Interviewer: The target is an M67 family metallopeptidase from Acidimicrobiales, and the binder is a nanobody, numbered sequentially rather than by an antibody scheme.

The target's sequence: MLHLDPAARDLLVAHALGGYPDEACGLLGGRVLEGLDPDGLPRATVEAFVPTRNHDASSRTYTIGPEGFLAADRQLDPLGLDQVGVAHSHTHSEAWPSETDVDKADNPLLEGWHYVIVSLRDPSPVLRSFLLAGRRVREEEVVLGRSGA

The starting nanobody: QVQLVESGGSLVQPGGSLRLSCAASGRNINRYNMGWFRQAPGKEREFVAAIDWSGDSTNYADSAKGRFTLSRDNTKNTVYLQMNSLKPDDTAVYYCAATFSFTIVPPAEYYAYWGQGTQVTVSS

Co-folded model of the target and the binder:
């Protein structure tokens, strides 16, 4: 379950629209919450979005470079937030992780990360969130609002 | 938030050996790549060596290859730089640094966290 702050969501969607027709990407700042949701999935907040450059400059793939991770640490540390995941856009497909997205997530360094996808295929952007541990695609509920609000 | 504290810098004769330590603390420190940099008087800070979060991958500057060995003990949140066959040109302040990245990145501008430095002096 992902508790998504509306301001972070709006910034993410604006960044996705600004990157069209290329995929946009960025890092999710928040907190890992204790316990599991009703579906047995990990829980987190997203309280900030850190826009990053897509080094691929591609409508089909994305890569975050070392400057993007540095920017996230610099922005999130003063707020007491952690990197809890990544967001990217799909410009021509649904908000569902591709085989490439699943392959990238298969990395012990990224354990516990949440994967937000914004699809720009339809006139209104569609936002969905996933957990990709063990190469399994598990969609999680996105709740708009701050944890404990 | 990562804090780094270097130790082990001292005066040593040419051809001697020295072991530097960097104690790390903070959230998710076991996911960070760790590096050593050095700065001699009047010179720019230069890359010495780096080790990835797992300890499986290392990268050494040409000046360090064959003489320096970087290792990592994640149970102690500490990295070690074993320096052998020391030369006067190795005289510098040595800095420990940390960053989150998928790969080792030698340029200093990509490191998010820095220690205060430890002085190494190689002199007869």
């Amino acid at each position: 379950m992902l508790h998504l702050d509306p301001a972070a969501r709006d910034l993410l969607v604006a960044h996705a629209l600004g990157g069209y027709p290329d995929e946009a990407c960025g890092l999710l700042g928040g907190r890992v919450l204790e316990g599991l949701d009703p579906d047995g999935l990990p829980r987190a907040t997203v309280e900030a979005f850190v826009p990053t450059r897509n080094h691929d400059a591609s409508s089909r793939t994305y890569t975050i470079g070392p400057e993007g991770f540095l920017a996230a640490d610099r922005q999130l540390d003063p707020l007491g937030l952690d990197q809890v995941g990544v967001a990217h856009s799909h410009t021509h497909s649904e908000a569902w992780p591709s085989e490439t997205d699943v392959d990238k997530a298969d990395n012990p360094l990224l354990e516990g990360w949440h994967y937000v996808i914004v699809s720009l295929r339809d006139p209104s952007p569609v936002l969905r969130s996933f957990l990709l541990a063990g190469r399994r695609v598990r969609e999680e509920e996105v709740v708009l609002g701050r944890s404990g609000a | 938030q990562v804090q780094l504290v270097e130790s082990g810098g001292s005066l040593v004769q040419p051809g001697g050996s020295l072991r530097l330590s960097c104690a790390a603390s903070g959230r998710n420190i076991n996911r960070y790549n760790m590096g050593w940099f050095r700065q001699a008087p009047g010179k720019e800070r230069e890359f010495v060596a780096a080790i990835d979060w797992s300890g499986d991958s290392t990268n050494y500057a040409d000046s360090a290859k064959g003489r320096f060995t970087l290792s990592r003990d994640n149970t102690k949140n500490t990295v070690y730089l074993q320096m052998n066959s020391l030369k006067p040109d190795d005289t510098a302040v040595y800095y420990c640094a940390a960053t989150f990245s998928f790969t080792i990145v030698p340029p200093a501008e990509y490191y998010a966290y820095w220690g205060q430095g430890t002085q190494v002096t190689v002199s007869s």

What is the site like?

Designer: A target helix presents Pro66, Phe69 and Leu70 among the acidic Glu67, Asp73 and Asp77. A nearby strand carries Asp82 and Gln83, and a loop supplies the hydrophobic Pro108, Leu109, Leu110 and Trp113. All structures and changes in binding here come from computation, not measurement.

Interviewer: What do Y32F, F100Y and Y110Q do to the starting design?

Designer: Predicted affinity falls sharply. The binder's Phe100, in CDR3, lies against the target's Phe69, Leu109 and Trp113, its Tyr110 covers target Pro66 and Glu67, and its Tyr32 grazes target Asp73. The mutant cannot be placed reliably. Extra polarity at the two packing positions may be responsible, but no edit is isolated.

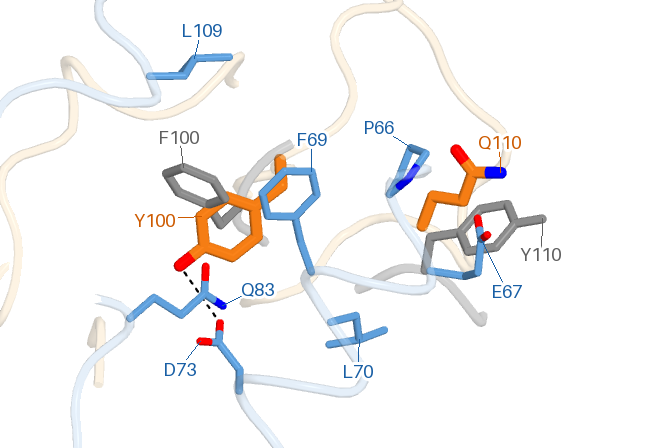
F100Y and Y110Q, with old side chains gray, new ones orange, and target residues including Pro66, Glu67, Phe69 and Leu109 blue. Only one of the repeated predictions is pictured each time, with dashes for its possible hydrogen bonds; the text follows the consensus of the predictions, so the two can differ.

Interviewer: What about F100Q, S101P and V105L, all in CDR3?

Designer: They are expected to hurt badly. Glutamine removes the ring facing the target's hydrophobic patch, proline constrains the backbone where serine made only glancing contact, and leucine enlarges a side chain resting on target Pro66. Any of these could explain why no dependable binding arrangement emerges.

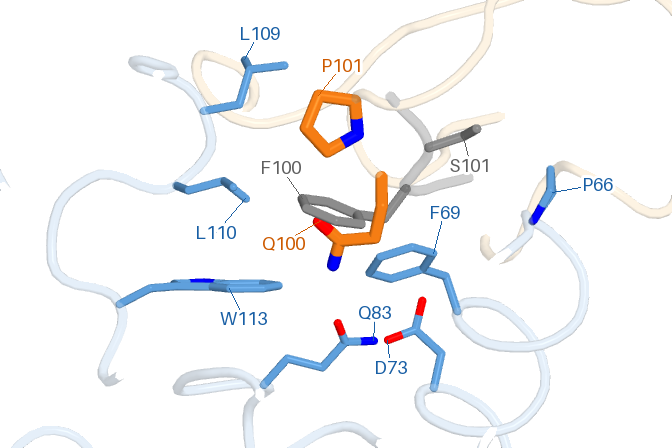
F100Q and S101P near target Pro66, Phe69, Leu109 and Trp113.

Interviewer: And F100Y, F102D and Y113D?

Designer: That set is predicted to impair binding severely. The binder's Phe102 normally nestles against target Phe69, Leu109 and Leu110, while its Tyr113 hydrogen-bonds to target Asp77. The new contacts are uncertain, but one aspartate would plausibly face hydrophobic side chains and the other a like charge.

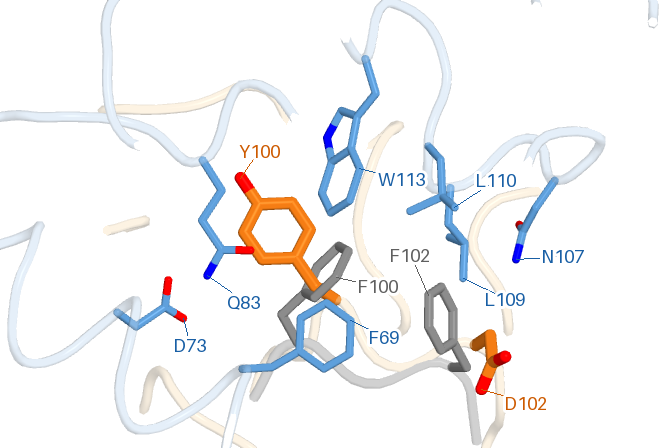
F100Y and F102D beside target Phe69, Leu109, Leu110 and Trp113.

Interviewer: How does Y111V fare alone?

Designer: Predicted affinity falls steeply, and the mutant has no clear placement. The binder's Tyr111 only brushes target Leu70, so direct contact doesn't explain the loss. Its ring may instead support the shape of CDR3.

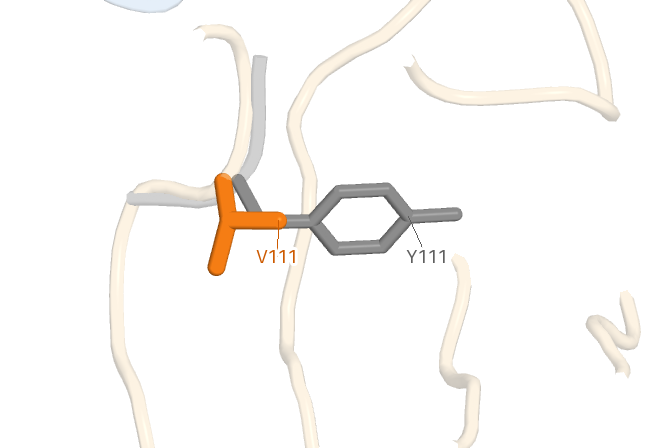
Y111V, with the mutant laid onto the earlier design's pose.

Interviewer: What happens with R31M and A112H?

Designer: The pair is expected to hurt greatly. In CDR1, the binder's Arg31 leans on target Leu109 and hydrogen-bonds to the backbone of target Glu111, a bond methionine's side chain cannot donate. The binder's Ala112 skims target Leu70 and Asp73, where histidine might be too bulky, though the mutant's geometry is unresolved.

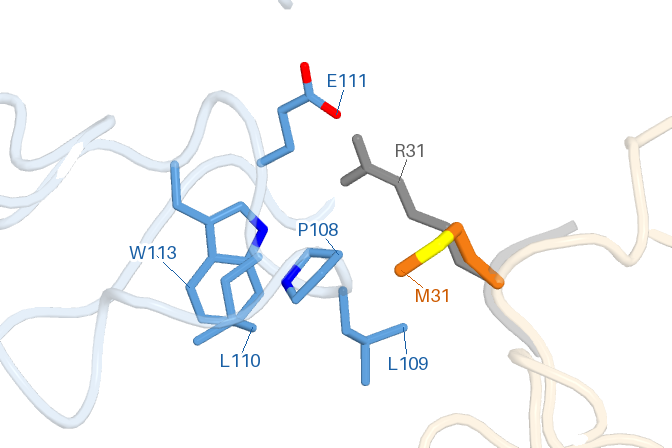
R31M laid onto the earlier pose, near target Pro108, Leu109 and Glu111.

Interviewer: And I29L?

Designer: Predicted affinity rises, making this the running best. Neither isoleucine nor leucine at this CDR1 position keeps contact with the target, but the binder's Arg27 gains a salt bridge to target Asp77. The differently branched side chain may settle the loop so that the arginine is better placed.

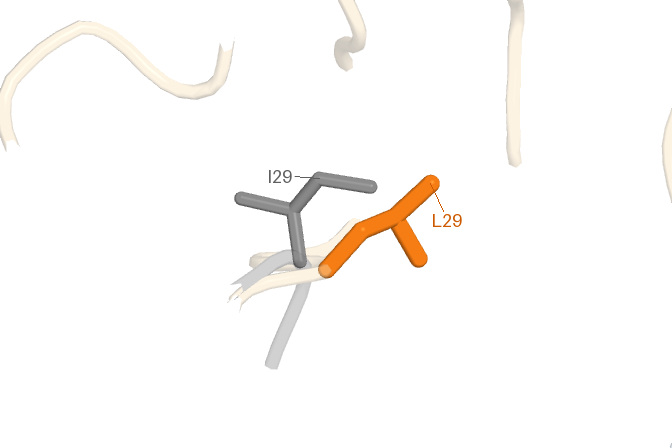
A close-up of I29L in the binder.

Interviewer: On that background, what do R31N, F100I and F102R do?

Designer: They are predicted to impair binding heavily, leaving no trustworthy model of the complex. The binder's Arg31 bonds to the backbone of target Leu109 and Glu111, which asparagine may be too short to reach. Both rings facing target Phe69 and Leu109 also disappear, one replaced by a charge that seems ill suited there.

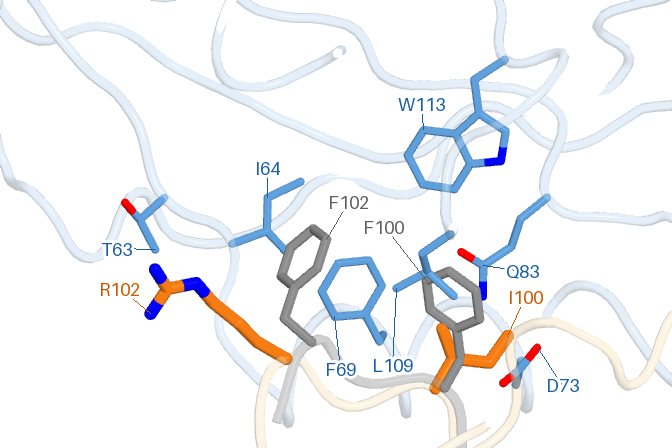
F102R and F100I laid onto the earlier pose, near target Phe69, Leu109 and Trp113.

Interviewer: What about W53H with Y110F?

Designer: Together they are expected to help, and both join the running best. In CDR2, Trp53 touched target Pro108 and Leu109, while the smaller histidine keeps Leu109. The binder's Phe110 covers target Pro66 and Glu67 as tyrosine did. Elsewhere in the binder, Val2 gains packing against target Asp77, while Arg31 and Val105 lose theirs against target Leu109 and Pro66, respectively. These mixed shifts don't clearly explain the gain.

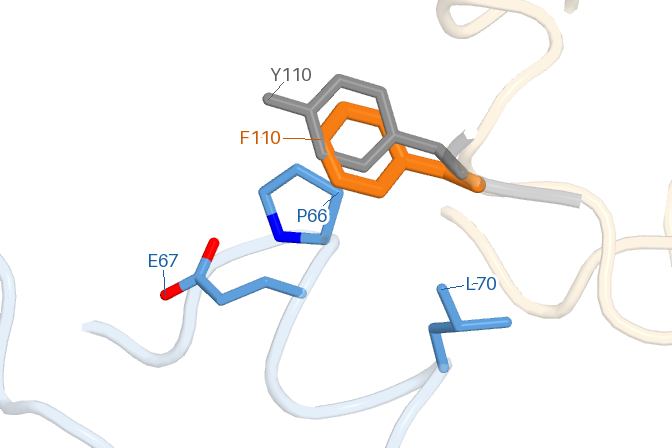
Y110F beside target Pro66, Glu67 and Leu70.

Interviewer: How do F102Y and Y113V compare with that?

Designer: Predicted affinity falls a long way. The binder's Phe102 sits among target Phe69, Asn107, Leu109 and Leu110, where burying a hydroxyl could be costly. Its Tyr113 lies along target Asp73 and Asp77, a stretch valine probably cannot span. The mutant's placement is too uncertain to check either idea.

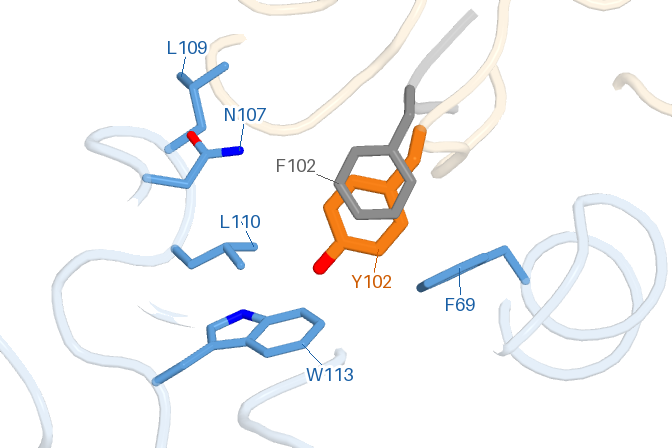
F102Y among target Phe69, Asn107, Leu109 and Leu110.

Interviewer: And Y32E, F100E and F110V?

Designer: These are expected to hurt severely, and no convincing complex appears. The binder's Tyr32 hydrogen-bonds to target Asp73, which would likely repel glutamate. The other glutamate brings charge toward the hydrophobic patch, while valine offers less surface to target Pro66 and Glu67.

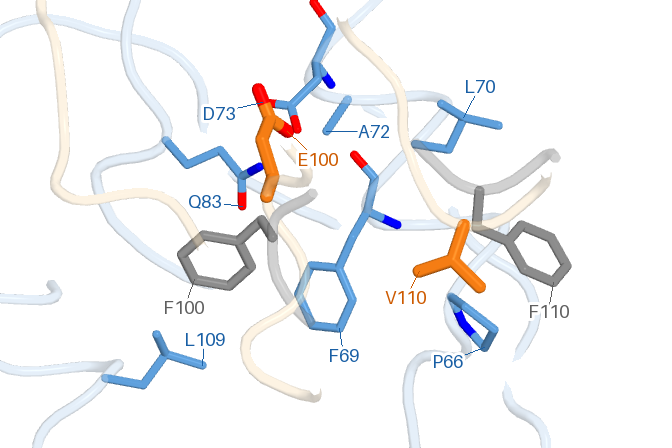
F100E and F110V laid onto the earlier pose, near target Pro66, Phe69, Asp73 and Leu109.

Interviewer: What comes of Y32I and Y111W?

Designer: The mutant is predicted to impair binding greatly, with its contacts left undetermined. Isoleucine cannot reproduce the hydrogen bond from binder Tyr32 to target Asp73. Tryptophan keeps binder position 111 aromatic, at the fringe of target Leu70, but its bulk could disturb CDR3. Their effects can't be separated.

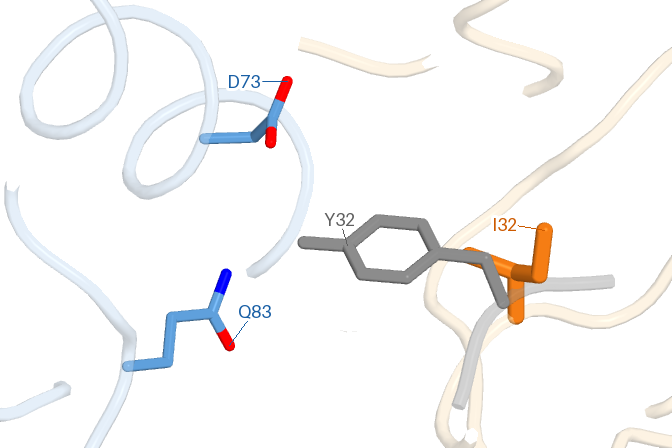
Y32I near target Asp73 and Gln83.

Interviewer: What does E109K do?

Designer: Predicted affinity falls sharply. Either side chain at this CDR3 position only grazes target Leu70, yet other contacts shift. The binder's Arg31 and Val105 regain their packing, while its Gln1 leaves target Pro78 and its Val2 loses both packing and a backbone hydrogen bond with target Asp77. Reversing the charge may tilt the nanobody, so an acidic target need not welcome an added lysine.

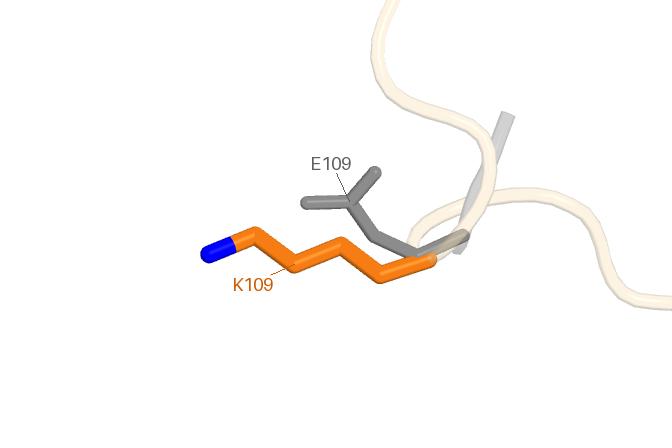
A close-up of E109K in the binder.

Interviewer: And R27K with Y111L?

Designer: They are expected to hurt badly, and the binding mode becomes unclear. The binder's Arg27 forms salt bridges with target Asp77 and Asp82. Lysine keeps the charge but lacks the broad guanidinium group that can span both acids. Replacing binder Tyr111, despite its faint contact, could matter as much.

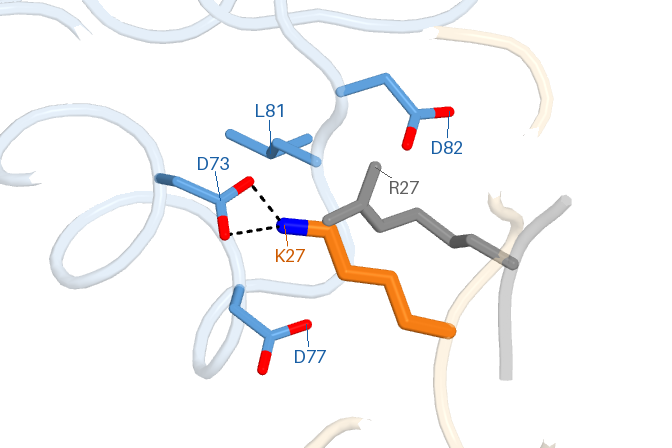
R27K near target Asp73, Asp77 and Asp82.

Interviewer: How about T103D, V105T and Y113F?

Designer: This CDR3 combination is predicted to improve binding and becomes the running best. Binder positions 103 and 105 have no lasting target contact before or after, and its Phe113 rests on target Asp73 and Asp77 just as tyrosine did. The contacts leave the gain unexplained, although more polar residues might suit the loop where it faces solvent.

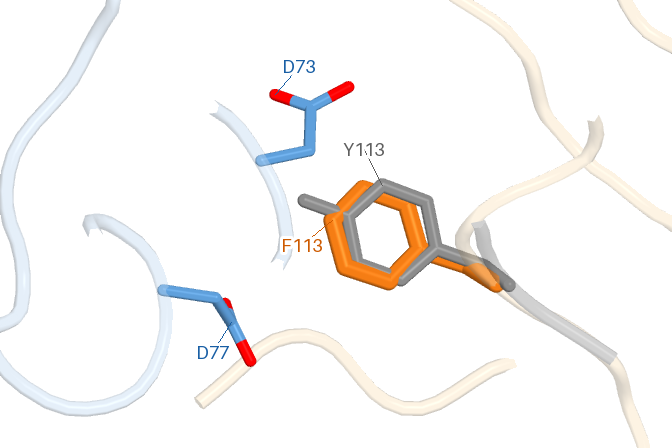
Y113F beside target Asp73 and Asp77.

Interviewer: From there, what does F110K do?

Designer: Predicted affinity falls steeply. Phenylalanine covered target Pro66 and Glu67, whereas lysine merely skims Glu67 and Leu70, forming no salt bridge. The binder's Arg31 also loses its bond to the backbone of target Leu109, and its Phe100 leaves target Gln83, though its Arg27 gains packing on target Asp82. A flat ring seems more useful here than a complementary charge.

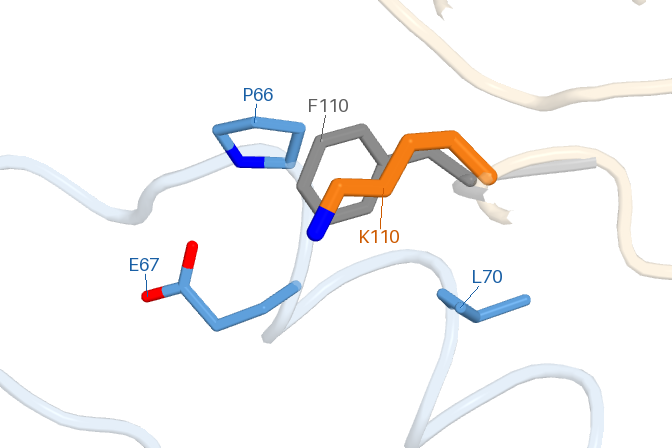
F110K beside target Pro66, Glu67 and Leu70.

Interviewer: And F110Y?

Designer: Predicted affinity is essentially unchanged, so the running best keeps phenylalanine. Both rings lie against target Pro66 and Glu67, suggesting the hydroxyl matters little. That hints that W53H contributed to the earlier paired gain, though the background now differs.

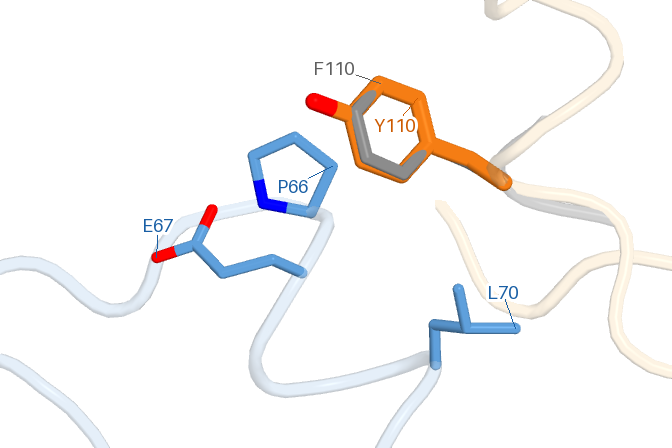
F110Y beside target Pro66, Glu67 and Leu70.

Interviewer: What about Y32N, S101T and F113H?

Designer: They are predicted to impair binding greatly. The binder's Tyr32 both touched and hydrogen-bonded to target Asp73, while asparagine holds no contact. Its Thr101 now meets target Pro66, and its His113 keeps the old packing while adding a bond to target Asp73. However, binder Arg31 loses its bond to target Leu109's backbone, and binder Phe102 parts from target Asn107. The new contacts apparently fail to repay the losses.

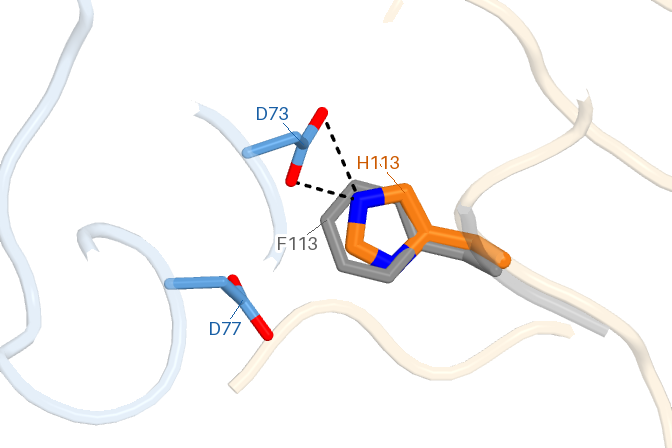
F113H beside target Asp73 and Asp77.

Interviewer: Which design is best overall?

Designer: The one carrying I29L, W53H, T103D, V105T, Y110F and Y113F. Its predicted affinity is far above the starting design's, and its interface is modelled with confidence.

Its sequence: QVQLVESGGSLVQPGGSLRLSCAASGRNLNRYNMGWFRQAPGKEREFVAAIDHSGDSTNYADSAKGRFTLSRDNTKNTVYLQMNSLKPDDTAVYYCAATFSFDITPPAEFYAFWGQGTQVTVSS

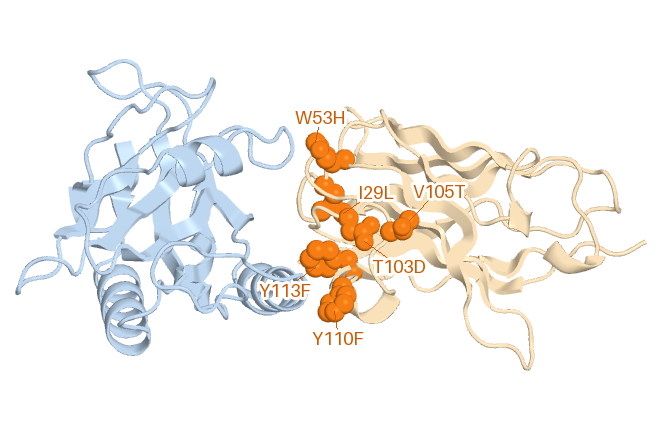
The final complex, with the target pale blue, the binder pale orange and side chains that differ from the start as orange spheres.

Interviewer: So what does this target want from a binder?

Designer: The predictions favor phenylalanines at binder positions 100 and 102, against the patch around target Phe69 and Leu109. They also favor phenylalanine or tyrosine at 110 over target Pro66 and Glu67, and a ring such as phenylalanine at 113 along target Asp73 and Asp77. Histidine suffices at 53, beside target Pro108 and Leu109.

Around those rings, they favor specific polar partners: binder Arg27 for target Asp77 and Asp82, binder Tyr32 for target Asp73, and binder Arg31 for the target loop's backbone. Leucine at binder position 29, tyrosine at 111 and glutamate at 109 appear to give indirect support, so little contact doesn't mean freedom to change.

They disfavor lysine at binder position 109 or 110 and valine at 111. Polar or charged replacements at 100 and 102 also look best avoided, though that evidence comes only from mutants with several edits.